# Fitting a minibinder to a TusA family sulfurtransferase

A surface that mixes exposed hydrophobic side chains with charged ones poses a chemical problem: a binder has to cover the nonpolar groups without leaving nearby charges stripped of water and unpaired. The site on this target, a bacterial sulfurtransferase of the TusA family, was such a surface. All structures and binding effects described here were inferred by computation, not observed in experiments.

Target sequence: MSSKDQTDSVKTAPSPSVEAATLVPDVRLDAGLSGCGELTLLIFQAMKQLAPGQTLEVLAYDLAASVDIPAWCRQTRNSLLITDLATRPQRFVIQKQR

Starting minibinder, 86 residues: SREELERQVANAFRMFGEFDKEIKRLLRNSESPADKRLLRKLYRLLMRARKALEEVEEKDVADAMITINGFFRKLGLILAKIAARQ

The two are predicted to dock like this:
Amino acid sequence: MSSKDQTDSVKTAPSPSVEAATLVPDVRLDAGLSGCGELTLLIFQAMKQLAPGQTLEVLAYDLAASVDIPAWCRQTRNSLLITDLATRPQRFVIQKQR
Amino acid sequence: SREELERQVANAFRMFGEFDKEIKRLLRNSESPADKRLLRKLYRLLMRARKALEEVEEKDVADAMITINGFFRKLGLILAKIAARQ
Repeated sequence: MSSKDQTDSVKTAPSPSVEAATLVPDVRLDAGLSGCGELTLLIFQAMKQLAPGQTLEVLAYDLAASVDIPAWCRQTRNSLLITDLATRPQRFVIQKQR
Repeated sequence: SREELERQVANAFRMFGEFDKEIKRLLRNSESPADKRLLRKLYRLLMRARKALEEVEEKDVADAMITINGFFRKLGLILAKIAARQ
């Protein structure tokens, strides 16, 4: 009869499978053709919204991404978990450390 | 050190002012529609980066400076190329 006020979601579907959960980042940033320094600004702004341990997926067409993103991660002490340069766009997954 | 980071932030605001002037100068001198579109995009990015630093919380200042210094390097190279074409 009553179908309401389950605040924690009757619509919480079954959790994604463990494999799907490990492949699904917490936030996705499609940077497109962002260049001219915009890419790392977008990454910085997206990473601010994450808690430690959360992950950001970045999709980038800018050829400089393969140099700029790893350098940014090293300098900011965040973990670069995935670097996939074989696809277009290129794919990176960054884990926030602090 | 905290004092060194504060000095970097102060220098960054000075650099924002210098790049503001240079982009405006290049816009005034440009006859290339493509370069004008690029310069306007760079100006918007400059303002977004400045705002990000103005609003940054203390815990994020070091990462913001890393990000902004990287942006300054790329911006300087692009503006030099545009200037060389004028």

The site comprised a target loop, Gly35 to Gly37, and helices bearing nonpolar Leu41, Phe44 and Trp72 alongside charged Glu38, Lys48 and Asp68. The binder met it with helices 2 and 3. Each step made one edit to the running best and was compared with it.

## Step 1: A52F

A52F, in helix 2, ranked far lower than the starting design. The binder's Ala52 had only grazed target Leu41 and Gln45, and with phenylalanine there the complex could not be modelled reliably. The ring may have been too large for the space.

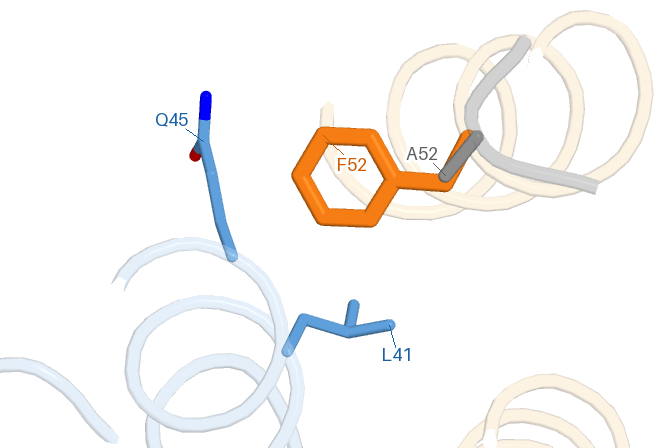
A52F is shown near target Leu41 and Gln45, with the old side chain in gray, the new one in orange and target residues in blue. Throughout, dashed lines are the polar contacts of just the one model drawn; only those that persist from model to model count as bonds in the text.

## Step 2: D60V

With D60V, in helix 3, the modelled interaction became much weaker. Binder Asp60 had rested against target Phe44 and Lys48, whereas the valine variant had no dependable placement. Losing a negative charge near that lysine was a plausible cause, and the starting design remained the running best.

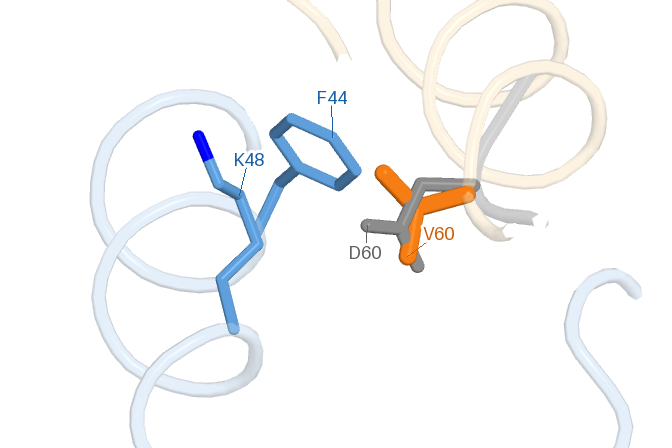
D60V is shown with target Phe44 and Lys48.

## Step 3: A64L

A64L, in helix 3, scored above the starting design and became the running best. Both alanine and leucine contacted target Phe44, but the longer side chain probably covered the ring more fully. Binder Leu45 also gained contact with target Cys36.

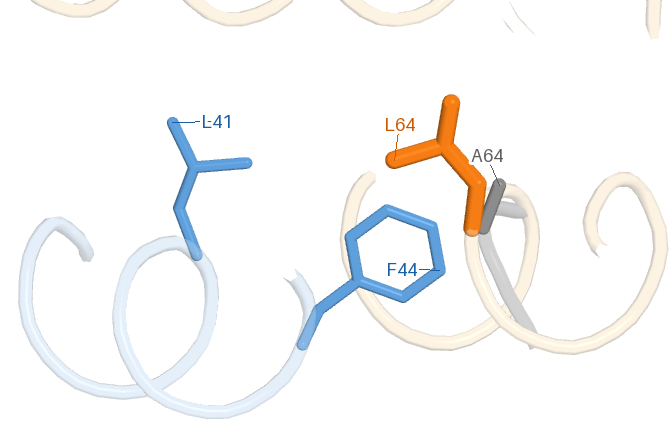
A64L is shown with target Leu41 and Phe44.

## Step 4: L64V

Shortening the same side chain with L64V ranked the design far lower. Leucine's contact with target Phe44 gave way to an uncertain binding arrangement. Valine branches next to the backbone and favors helices less, so both shape and helix stability may have suffered.

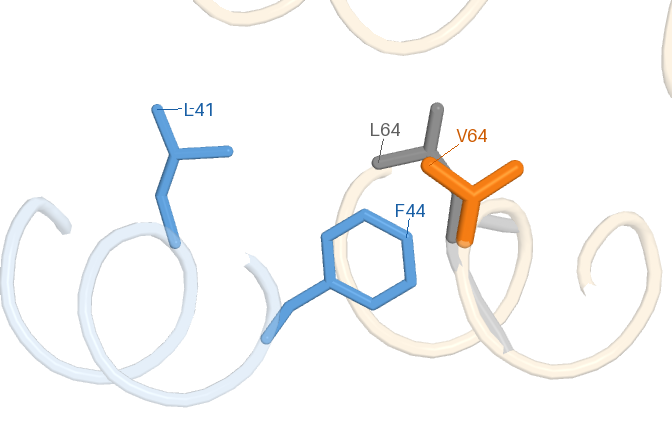
L64V is shown with target Leu41 and Phe44.

## Step 5: F71E

F71E, in helix 3, scored far below the running best. Binder Phe71 had lain against target Gly37, and no trustworthy complex emerged with glutamate. Glycine leaves the backbone exposed, which likely suited a flat ring better than a carboxylate that needs water or a polar partner.

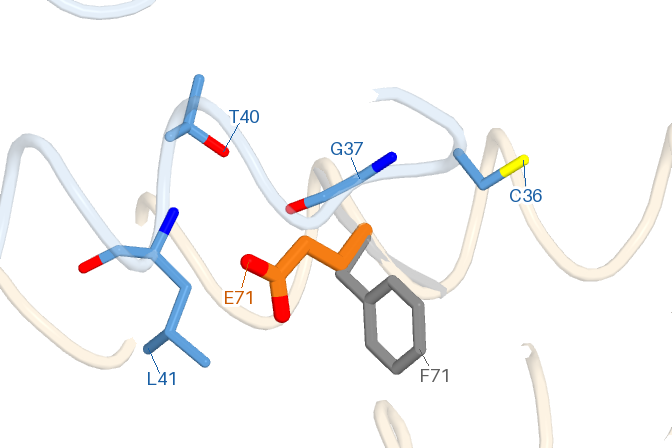
F71E is shown with target Cys36, Gly37, Thr40 and Leu41, with the variant overlaid on the earlier design's pose.

## Step 6: L64I

The modelled interaction weakened with L64I in helix 3. Isoleucine kept leucine's contact with target Phe44, although binder Leu45 lost touch with target Cys36. Because the two side chains are isomers, the result suggested that branching mattered beyond size alone.

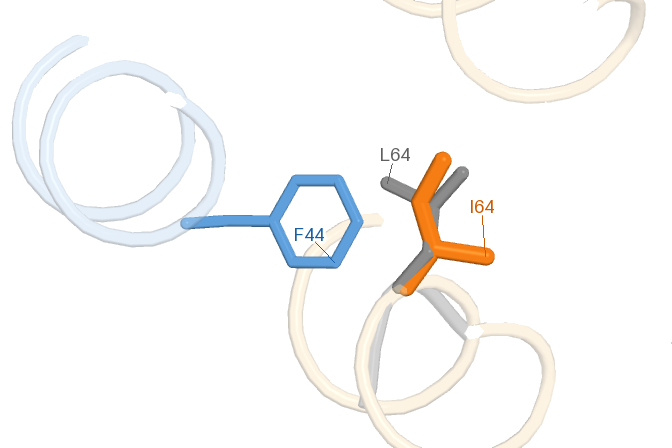
L64I is shown with target Phe44, with the old binder overlaid on the new pose.

## Step 7: L64Y

L64Y ranked far lower than the running best. Where leucine had met target Phe44, tyrosine left the binder's placement unresolved, perhaps because its rigid, polar-tipped ring did not fit. Leu64 stayed in the binder.

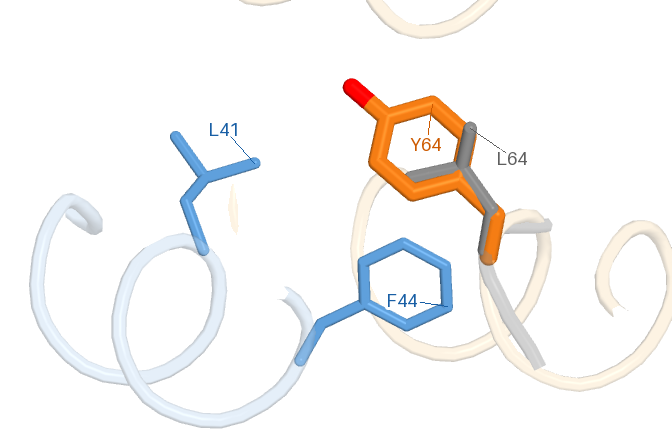
L64Y is shown with target Leu41 and Phe44.

## Step 8: R48I

R48I, in helix 2, scored about level with the running best and was not kept. Binder Arg48 had formed a salt bridge with target Glu38, whereas isoleucine made no lasting target contact. Binder Lys41 took over the bridge, which may have offset the loss. Elsewhere, binder Lys74 gained contact with target Gly37, and binder Leu45 parted from target Cys36.

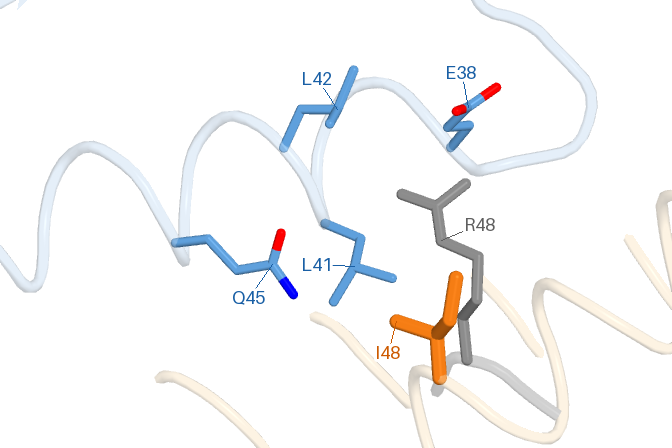
R48I is shown with target Glu38, Leu41, Leu42 and Gln45.

## Step 9: L45E

L45E, in helix 2, greatly weakened the modelled interaction. Binder Leu45 had sat against target Cys36 and Glu38, and the variant could not be positioned with confidence. Glutamate presumably removed nonpolar cover while bringing a like charge close to the target's acid.

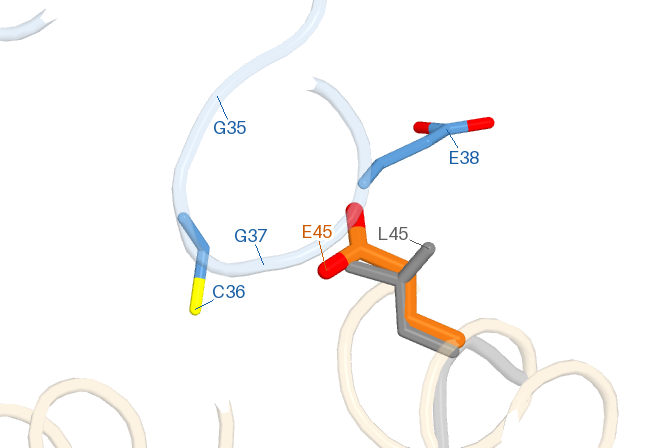
L45E is shown with target Gly35, Cys36, Gly37 and Glu38.

## Step 10: D60Y

The helix 3 edit D60Y scored far below the running best. Tyrosine touched target Phe44 and Lys48 as aspartate had, while binder Leu45 lost target Cys36. Together with D60V, this suggested that contact alone was insufficient and that aspartate's charge mattered.

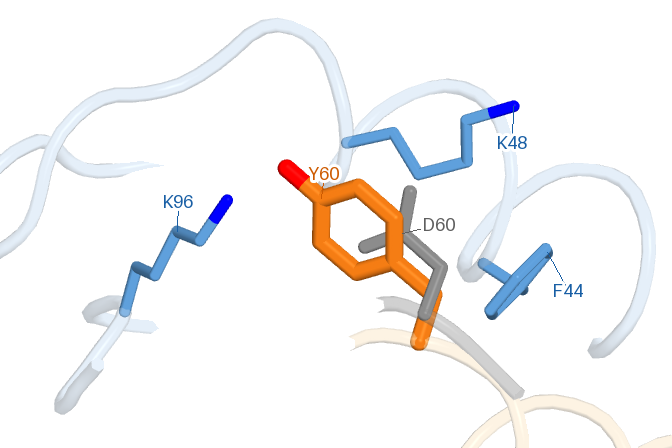
D60Y is shown with target Phe44, Lys48 and Lys96.

## Step 11: A52G

With A52G, in helix 2, the design ranked far lower. Alanine had only brushed target Leu41 and Gln45, yet removing its methyl group left no reliable complex. Such marginal contacts explained little, and glycine's tendency to destabilize helices was a likelier cause.

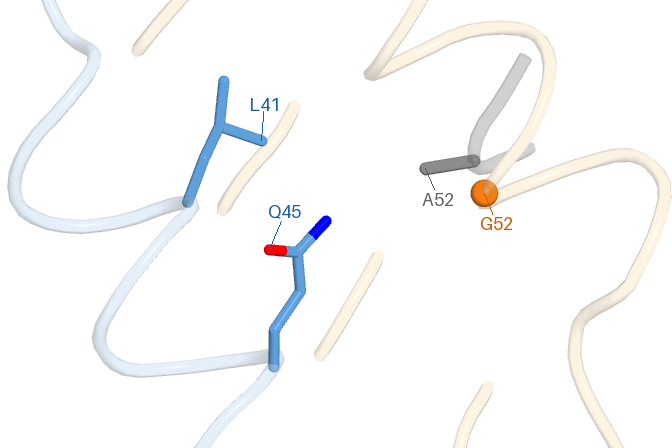
A52G is shown with target Leu41 and Gln45.

## Step 12: N11E

N11E, in helix 1, strengthened the modelled interaction, making N11E/A64L the running best. Neither asparagine nor glutamate touched the target consistently, so contacts did not explain the gain. Glutamate's greater helix preference may have helped the fold. Binder Leu45 lost target Cys36 here too, so that contact was a poor guide to outcome.

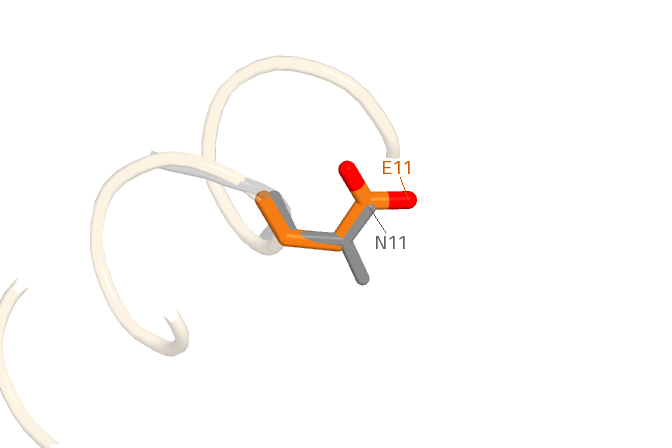
N11E is shown with no target residue near enough to be drawn.

## Step 13: K74L

K74L, in helix 3, scored far below the running best. Binder Lys74 had formed a salt bridge with target Asp68, and leucine instead leaned on target Cys36. Binder Phe71 also lost contact with target Gly37. The new nonpolar contact apparently could not replace the charge pair.

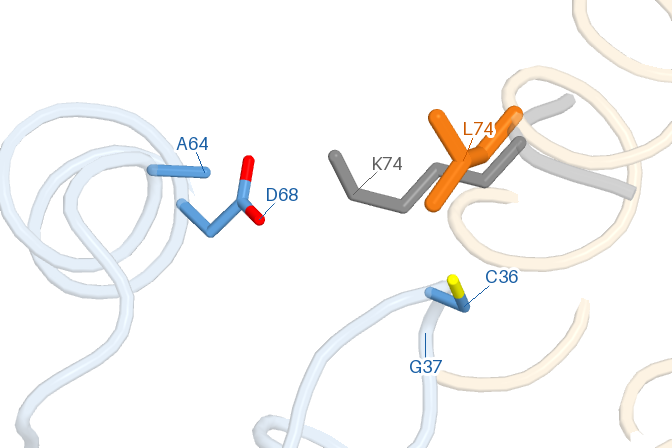
K74L is shown with target Cys36, Gly37, Ala64 and Asp68.

## Step 14: K59E

The charge reversal K59E, in helix 3, ranked higher, and N11E/K59E/A64L became the running best. Neither side chain held a stable contact with the target. Longer-range attraction to target Lys48 was possible, but no direct interaction accounted for the result.

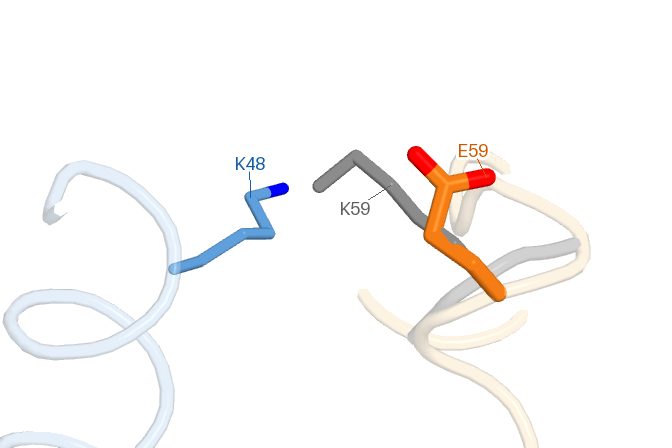
K59E is shown with target Lys48.

## Step 15: K74E

The modelled interaction became far weaker with K74E in helix 3. Glutamate touched target Cys36 and hydrogen-bonded to the backbone of target Gly37, but it replaced the salt bridge to target Asp68 with a nearby like charge. Binder Phe71 gained target Cys36, and binder Thr67 lost target Phe44. Both replacements of binder Lys74 thus pointed to the value of its positive charge.

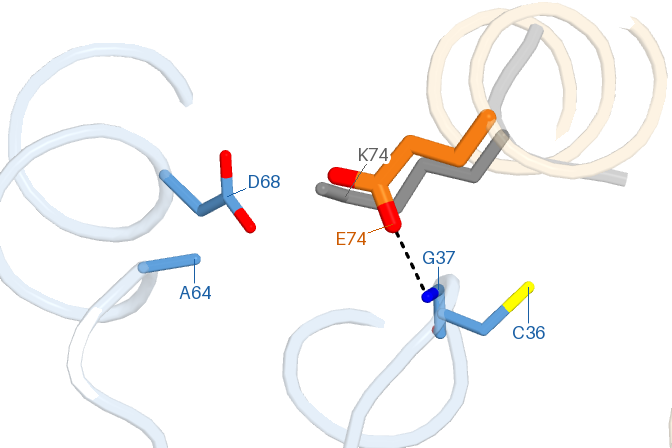
K74E is shown with target Cys36, Gly37, Ala64 and Asp68.

## Step 16: A49F

A49F, in helix 2, scored above the running best and was carried forward. Alanine had scarcely reached target Leu41, whereas phenylalanine settled against it, probably burying more nonpolar surface. Binder Arg48 also reached that leucine, and binder Leu45 regained target Cys36. In exchange, binder Thr67 and Phe71 lost their contacts with target Phe44 and Gly37, respectively.

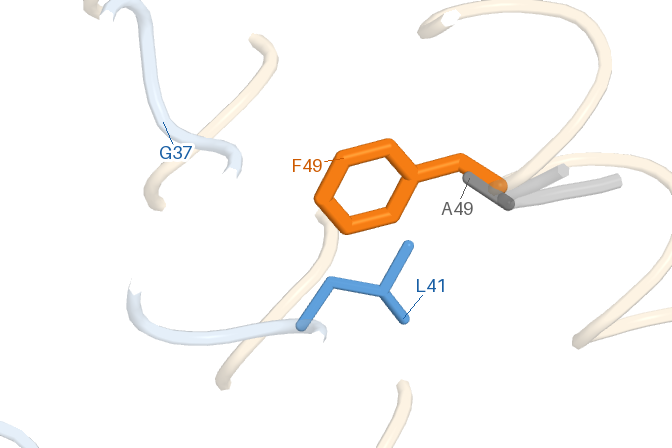
A49F is shown with target Gly37 and Leu41.

## Step 17: A52V

A52V, in helix 2, left the ranking essentially unchanged and was not adopted. Valine turned alanine's glancing touch on target Leu41 into a fuller contact. Binder Arg48 and Lys74, however, lost packing against target Glu38 and Gly37, respectively, which may have cancelled any benefit.

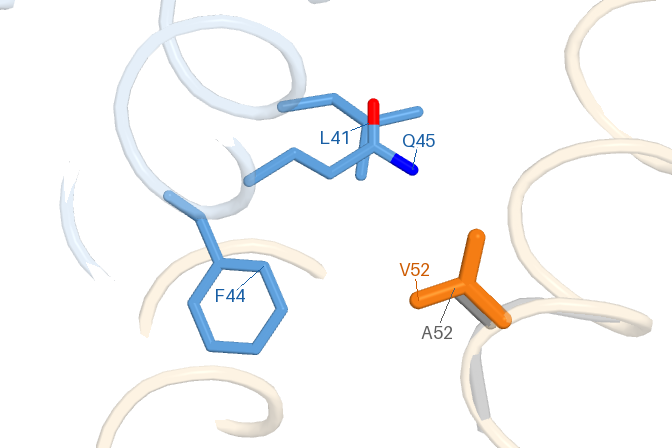
A52V is shown with target Leu41, Phe44 and Gln45.

## The resulting design: N11E/A49F/K59E/A64L

The overall best design carried N11E/A49F/K59E/A64L. It ranked far higher than the starting design, and its interface was predicted with confidence.

Final sequence: SREELERQVAEAFRMFGEFDKEIKRLLRNSESPADKRLLRKLYRLLMRFRKALEEVEEEDVADLMITINGFFRKLGLILAKIAARQ

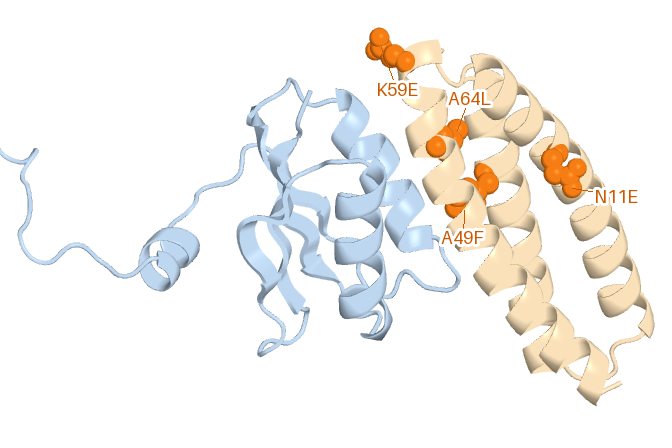
The whole final complex is shown with the target in pale blue, the binder in pale orange and the N11E/A49F/K59E/A64L side chains as orange spheres.

## What the predictions favored

The predictions favored well-fitted nonpolar cover for target Leu41 and Phe44, supplied by binder Phe49 and Leu64. Shape mattered at binder position 64, where leucine ranked above alanine, valine, isoleucine and tyrosine. Binder position 52 suited alanine or valine. The binder's Leu42, Leu45 and Ile78 covered target Cys36, and its Asp63 and Ile66 met target Thr76. Binder Thr67 lay against target Thr40 and Leu41 and hydrogen-bonded to target Trp72. Of these supporting binder residues only Leu45 was varied, so the preferences of the others remained untested.

Around this core, the predictions favored complementary charges: binder Lys74 paired with target Asp68, binder Asp60 near target Lys48, and a basic partner for target Glu38, which either binder Arg48 or Lys41 could supply. Glutamates at binder positions 11 and 59 also helped, without steady target contact.

The predictions disfavored acids at binder positions 45, 71 and 74, as well as uncharged replacements for binder Asp60 or Lys74. Glycine or phenylalanine at binder position 52 also ranked poorly, as did tyrosine or a side chain branched next to the backbone at binder position 64.